# Reading the interface between a minibinder and a DinB-like protein

The target is a DinB-like domain-containing protein from Actinomycetes: MAQTDTIGDTIGATPHDALRRRPAPGVWSPQEYLGHLRESMAFHRWLIEQALAEPDPLIPMVDPDASVANAHYNDDDTAELLAQFDRRIGRLAALLAGLDDAAAKQTLTLGERQITVALIARSAWHECHHHHGDMRRALTGADR

The starting design is a 64-residue minibinder: LSKIFEDEDADLTDEEVEMLIEHPGELTDEQFIKAARMLKRYAEKKDPDTAEKVLKKFMTSRPN

Backbone model:
């Protein structure tokens, strides 16, 4: 636990084949979670940019399970995927640190729900936390 | 943690930085944004490379 404090630590400590193993039917591999997170960080940044560009824009809901199934992240180079995730979360973090209180209160409507920039930012953290846990569980076999 | 946000213009102590990084799940949505600003200010006084690392760690840290 202590030696895998970040997603990068968890990925870096894991052998190639273990990264790509789905632990059960319908459960993503650690590498598939990483690919999802890379896209999720760019998506959250894009959402914030839309909310800042105009008042309460309407954004259609998307299905992340279909996106992972179609992208074949297990075929990607792990080091490159991790580097892209790292760059994207760095860009998101920089955007967040530059927001004032007024910007944080701006909204968009995602599907049928109106949400604030602050909630979108918080959700990006929750995505990282939640799916890092998913990666660890997939690697330890805790589901068994 | 709420006491940290009583004066957002005050510089974070090293201890407060550790509290924010280890407990991001305890923050409200608004406090999360304020924490990111305050962490950036703290880290920039040390050096720019530290700022990026601190912010990424805040975004990806696991709760205790």
């Amino acid at each position: 636990m202590a030696q895998t404090d970040t997603i990068g630590d968890t990925i870096g400590a894991t052998p190639h084949d273990a990264l790509r193993r789905r632990p059960a039917p319908g459960v993503w591999s650690p590498q598939e979670y990483l690919g999802h997170l890379r896209e999720s960080m760019a998506f959250h940044r894009w959402l914030i940019e839309q909310a800042l560009a105009e008042p309460d824009p309407l954004i259609p809901m998307v299905d992340p399970d279909a996106s992972v199934a179609n992208a074949h992240y297990n075929d990607d180079d792990t080091a490159e995927l991790l580097a892209q995730f790292d760059r994207r979360i760095g860009r998101l973090a920089a955007l967040l640190a530059g927001l004032d209180d007024a910007a944080a209160k701006q909204t968009l409507t995602l599907g049928e729900r109106q949400i604030t920039v602050a909630l979108i930012a918080r959700s990006a953290w929750h995505e990282c936390h939640h799916h890092h846990g998913d990666m660890r569980r997939a690697l330890t076999g805790a589901d068994r | 943690l709420s006491k940290i946000f009583e004066d957002e213009d005050a510089d974070l102590t090293d201890e407060e930085v550790e509290m924010l990084i280890e407990h991001p799940g305890e923050l409200t949505d608004e406090q999360f944004i304020k924490a990111a600003r305050m962490l950036k200010r703290y880290a920039e006084k040390k050096d720019p490379d530290t700022a990026e690392k601190v912010l990424k760690k805040f975004m990806t840290s696991r709760p205790n």

The site is largely helical. One stretch of the target presents nonpolar I89, A93, L96 and A97 between acidic D86 and D101, and another presents A118, R122 and W125. The binder meets them mainly through its third and fourth helices and a short C-terminal strand.

All structures and outcomes here are computed rather than measured, and real binding may differ. Each trial makes replacements in the incumbent, the best binder so far.

## The fourth helix and the strand

Trial 1 combines K40N, E52I, M59F and R62F, which together help predicted binding. Like the methionine before it, F59 lies against target I89, but it exchanges A93, L96 and A124 for L92 and W125. R62 sits near the like charge of target R136, whereas F62 rests on H129, H132 and G133 and pairs its backbone with D5. N40 keeps the contact with target A97, and position 52 has no stable partner either way.

Aromatic packing and relief of repulsion are plausible causes, though no single replacement can take the credit. All four carry forward.

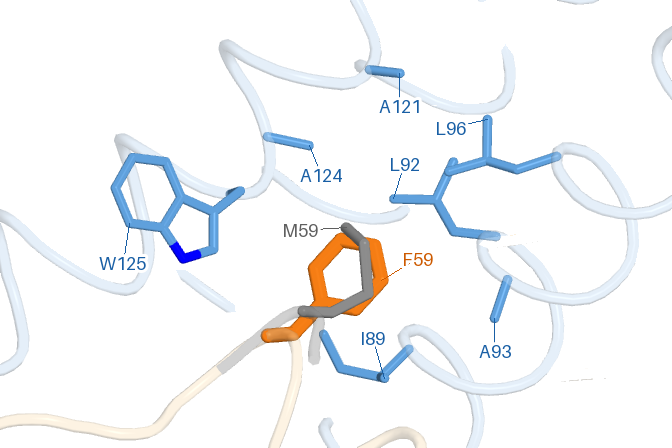
M59F, with the old side chain gray, the new one orange, and target I89, L92, A93, L96, A121, A124 and W125 blue. Dashes in these pictures mark polar contacts in a single prediction; a bond that most other predictions lack is treated as absent in the text.

## The second helix and the edges of the site

Trial 2 makes E22H and D29E, following which the binder is predicted to bind far less tightly. In the incumbent, E22 only grazes target Q3, while D29 touches A118 and forms a salt bridge with R122. The variant cannot be placed reliably. Glutamate's extra length may spoil the fit near R122, but E22H could also be responsible.

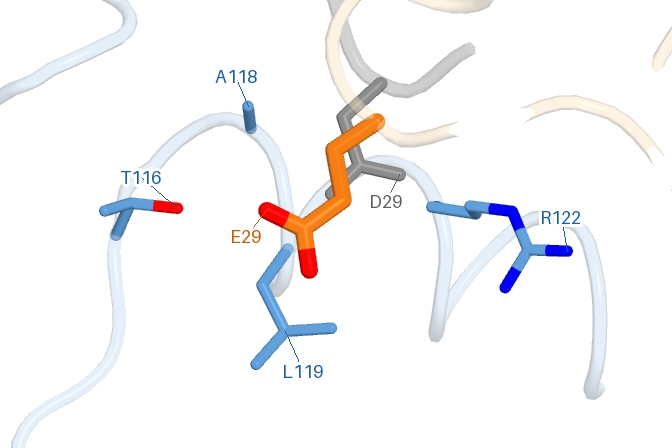
D29E with target T116, A118, L119 and R122.

When I21F is applied in trial 3, binding is expected to strengthen. Isoleucine has no lasting contact, whereas the larger ring reaches target M1. Binder I52 also settles against target A93 and A94, and K56 against I89, although a few other contacts lapse. The benefit may therefore be partly indirect. F21 joins the incumbent.

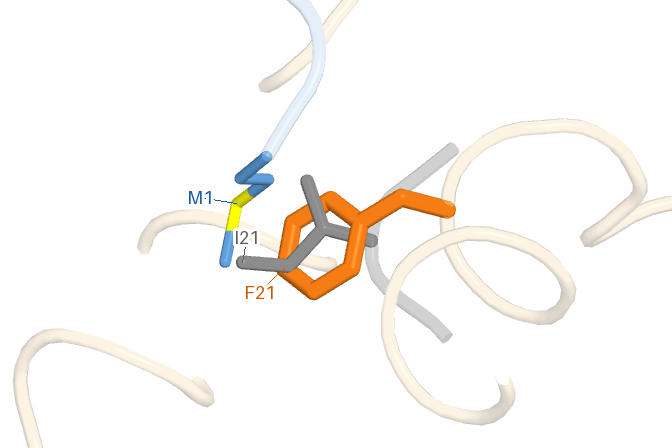
I21F with target M1.

In trial 4, the S61A replacement severely compromises predicted affinity. This strand serine hydrogen-bonds to target T4, while alanine merely brushes T4, D5 and T6. Binder F21 also leaves target M1. Removing the hydroxyl with nothing in its place probably loosens the hold on the target's N-terminal segment.

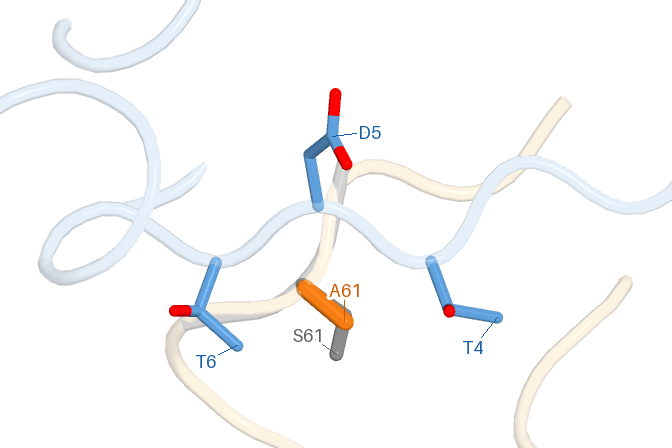
S61A with target T4, D5 and T6.

Trial 5 tests P24A, which seems not to matter for predicted binding. Either residue rests against target W125 from the second helix, suggesting that the proline ring is dispensable. A backbone hydrogen bond between binder T60 and target H132 disappears without evident cost. The incumbent stays as it is.

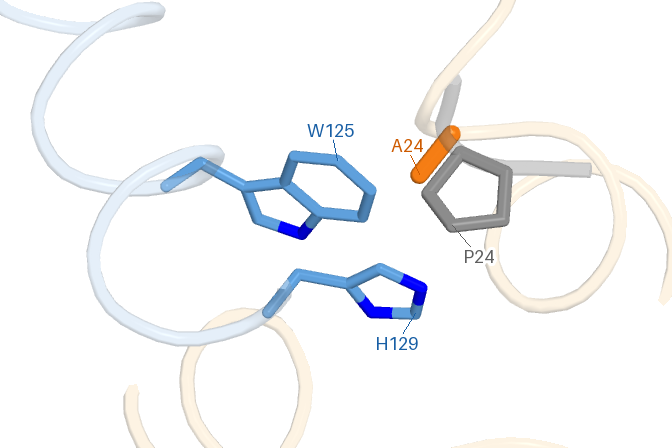
P24A with target W125 and H129.

Following E30V in trial 6, the binder is expected to hold the target much less tightly. Glutamate and valine alike scarcely reach target A118 from the third helix, and binder G25 even gains a backbone hydrogen bond to target R122. The contacts do not explain this loss.

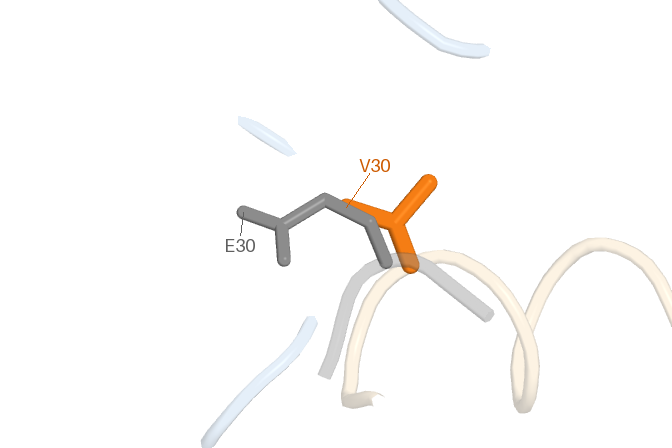
E30V, with no target residue near enough to draw.

## The surface around target D86, I89 and W125

When trial 7 applies P24W, T28S, K56I and K57A, modelled binding weakens sharply. W24 still lies on target W125, S28 gains a backbone hydrogen bond to R122, and position 57 remains peripheral. I56 touches target D86 and I89 but cannot reproduce lysine's salt bridge with D86, and binder I52 leaves target A93 and A94. The missing charge pair is a reasonable suspect, though four simultaneous changes leave the cause open.

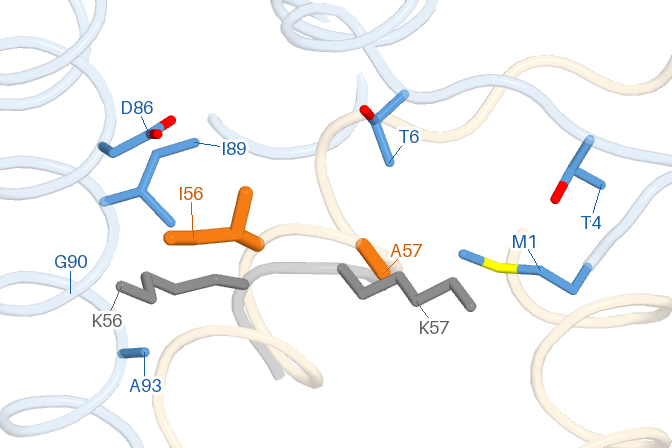
K56I and K57A with target residues including T6, D86, I89 and G90.

In trial 8, the F59V and F62H replacements greatly reduce predicted affinity. The incumbent's F59 fits among target I89, L96, A124, W125 and C128, and its F62 lies against H132, G133 and R136. No dependable bound arrangement emerges for the variant. Valine may underfill the pocket and the more polar histidine may pack less well, but their effects cannot be separated.

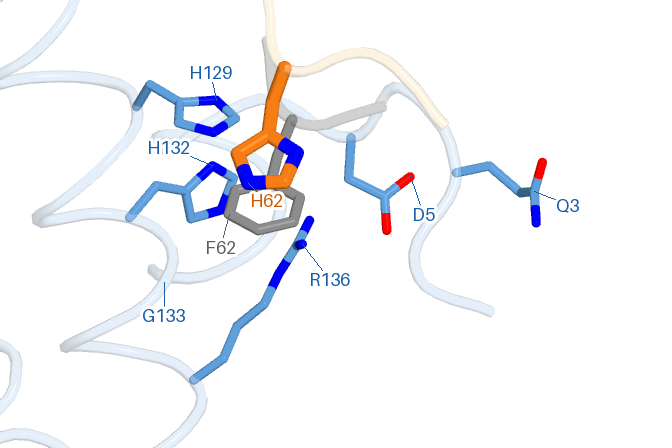
F62H with target Q3, D5, H129, H132, G133 and R136.

Trial 9 tests K56Y alone, and it seems to hurt predicted binding badly. Tyrosine contacts target T6, D86 and I89, with a hydrogen bond to D86 in place of the salt bridge. Nearby, binder F58 loses its packing against target W125, and F59 against C128. A bulky neutral donor is apparently a poor substitute for a flexible positive side chain.

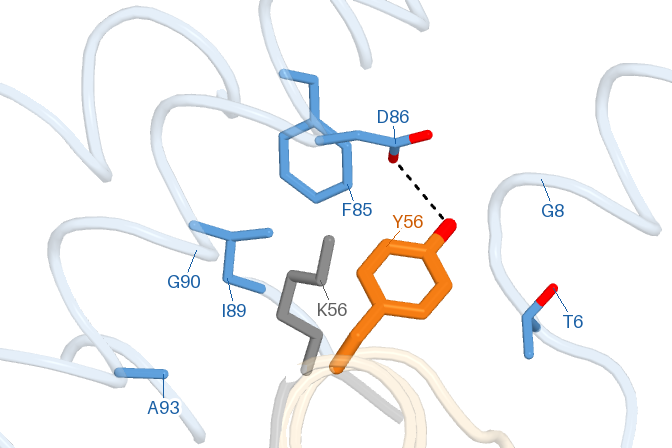
K56Y with target residues including T6, D86, I89 and G90.

Following E30G and F59L in trial 10, the binder is predicted to bind much more weakly. Position 30 remains at the fringe of target A118. L59 keeps target I89 and L96 and adds A93, but gives up A124, W125 and C128. Binder F58 loses both its packing and its backbone hydrogen bond with target W125. Leucine may be too small to span the pocket, while glycine may destabilize the third helix.

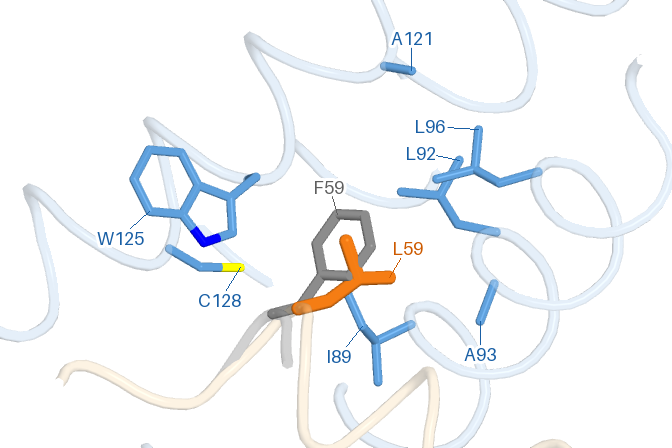
F59L with target residues including I89, A93, L96, W125 and C128.

When N40A and F59L are applied in trial 11, binding is again expected to weaken greatly. The shorter A40 nearly loses touch with target A97. L59 reaches target W125 this time, yet still misses A124 and C128, and binder F58 again separates from W125. F59L is never tested alone, but the recurring pattern suggests that a ring at 59 also helps seat its neighbor.

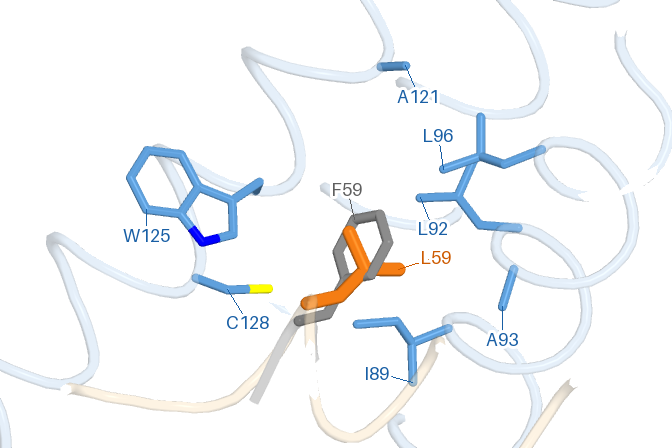
F59L with target residues including I89, L92, L96, A121 and W125.

## The patch from target L96 to D101

In trial 12, the R37A replacement lowers predicted affinity. From the third helix, arginine hydrogen-bonds to the backbone of target L99 and forms a salt bridge with D101. Alanine has neither the reach nor the charge and makes no stable contact, which likely accounts for the loss.

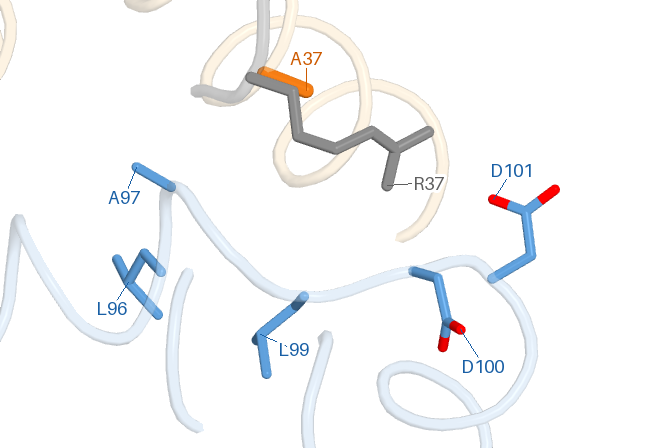
R37A with target L96, A97, L99, D100 and D101.

Trial 13 pairs P24A with A36L, and the pair helps predicted binding. A24 stays against target W125. In the third helix, A36 hardly reaches target L96, whereas leucine packs against it. Binder N64 also gains hydrogen bonds with target Q3 and R136, while a few contacts lapse, including that of F21 with target M1.

Because P24A alone is neutral in the same incumbent, A36L probably supplies the gain by filling a nonpolar gap. Both replacements carry forward.

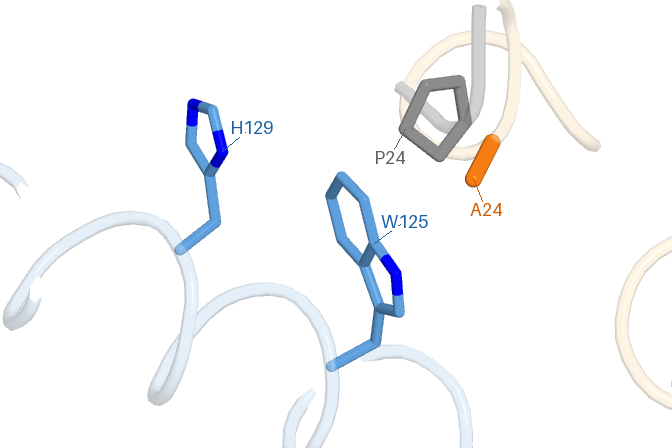
P24A with target W125 and H129.

## The target's N-terminal segment and the R122 face

Following T60L in trial 14, the binder is expected to bind less tightly. At the end of the fourth helix, leucine retains threonine's backbone pairing with target I7 and its contact with F85, and adds packing against T6, I7 and I89. However, binder N64 loses its hydrogen bonds to target Q3 and R136. The added bulk may shift the tail, so more local contact need not mean a better interface.

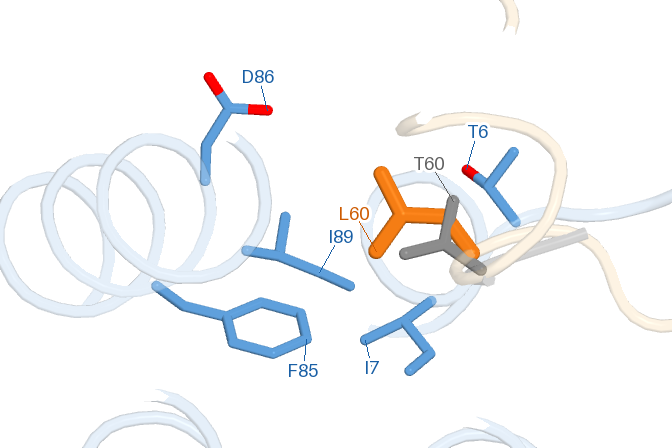
T60L with target T6, I7, F85, D86 and I89.

When trial 15 applies E22L, L27Q, D29W and F32E, computed binding falls steeply. The incumbent's E22 and L27 make little or no contact. Its D29 lies on target A118 and L119 and pairs with R122, while F32 covers A121, R122 and W125. The variant has no trustworthy placement. Losing a salt bridge and putting a charge where a ring packs are both plausible causes, neither tested alone.

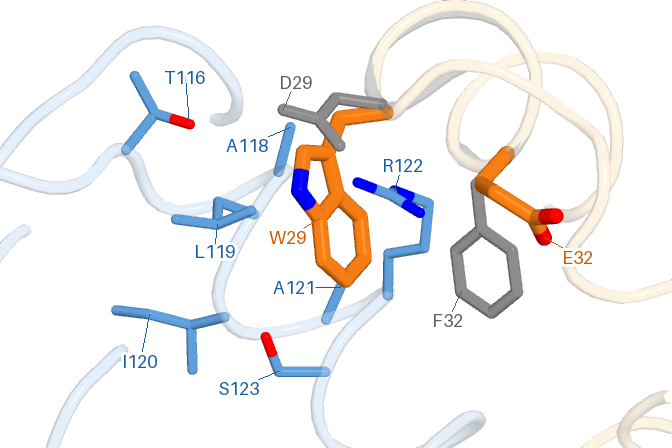
D29W and F32E, laid onto the earlier design's pose, with target residues including A118, L119, A121 and R122.

In trial 16, the N40A, K56A, T60E and N64Q replacements strongly compromise predicted affinity. A40 withdraws from target A97, and A56 forfeits the salt bridge with D86. E60 keeps its backbone pairing with target I7 but brings a negative charge near D86. Q64 loses asparagine's bonds to target Q3, D5 and R136. Trading attraction for repulsion at D86 is a likely contributor, though it is not isolated.

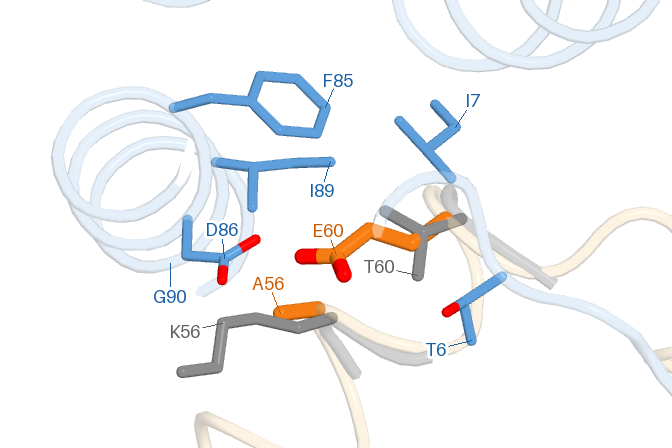
T60E and K56A with target T6, I7, F85, D86, I89 and G90.

Trial 17 combines R37V and S61M, which together seem to leave predicted binding about the same. V37 gives up arginine's polar bonds but rests on target A97, and binder I33 gains contact with target L99. M61 packs against target T4, which serine only skims in this incumbent. New packing may offset the lost polar bonds, including those from binder N64 to target Q3 and R136. Neither replacement is kept.

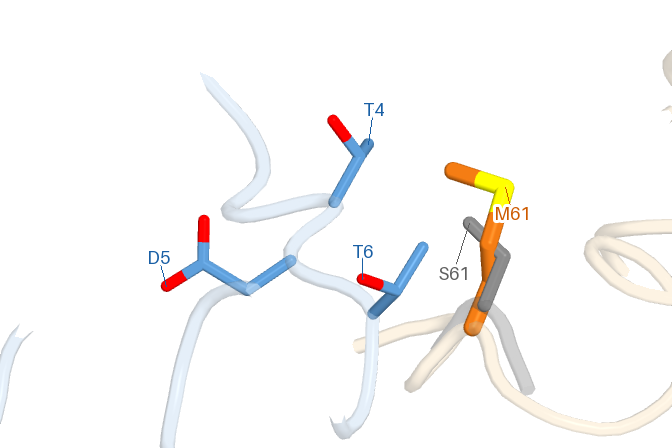
S61M with target T4, D5 and T6.

Following N64Q in trial 18, the binder is predicted to bind about as tightly as the incumbent. The terminal glutamine keeps the backbone pairing with target Q3 and packs against it, but drops the hydrogen bonds to D5 and R136. Those bonds appear dispensable, or are balanced by new contacts from binder T60 and F62 to target H132 and G133. N64 stays.

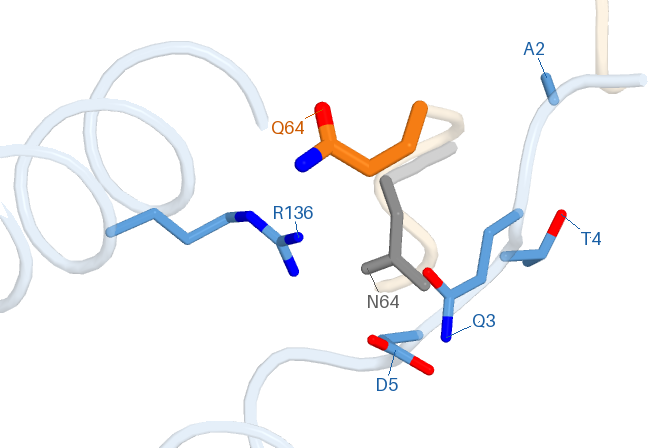
N64Q with target A2, Q3, T4, D5 and R136.

## The whole interface

The best design comes from trial 13 and carries I21F, P24A, A36L, K40N, E52I, M59F and R62F. It is predicted to bind far better than the start, with a confidently modelled interface.

Its sequence is: LSKIFEDEDADLTDEEVEMLFEHAGELTDEQFIKALRMLNRYAEKKDPDTAIKVLKKFFTSFPN

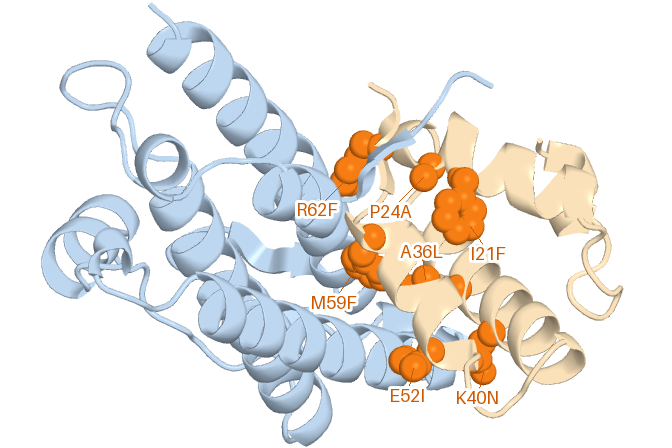
The final complex, with the target pale blue, the binder pale orange and side chains that differ from the start as orange spheres.

The predictions favor a nonpolar center, with binder F59 reaching from target I89 and L96 to W125, and a leucine at 36 meeting L96. Binder F32, F58 and F62 add rings around target W125, although their separate contributions are untested. Around this center, the favored charges complement the target's: binder K56 with D86, R37 with D101 and, less certainly, D29 with R122. Backbone pairing with the target's N-terminal segment completes the interface, with threonine preferred to leucine at binder position 60 and serine to alanine at 61. Phenylalanine at 21 and glutamate at 30 are also favored, for reasons the final contacts leave unclear.

Alanine or proline serves at binder position 24, and asparagine or glutamine at 64. The predictions argue against removing the positive charge at 56 or cutting 37 back to alanine. On the weaker evidence of combined replacements, they also discourage shrinking 59 or placing an acid at 32 or 60.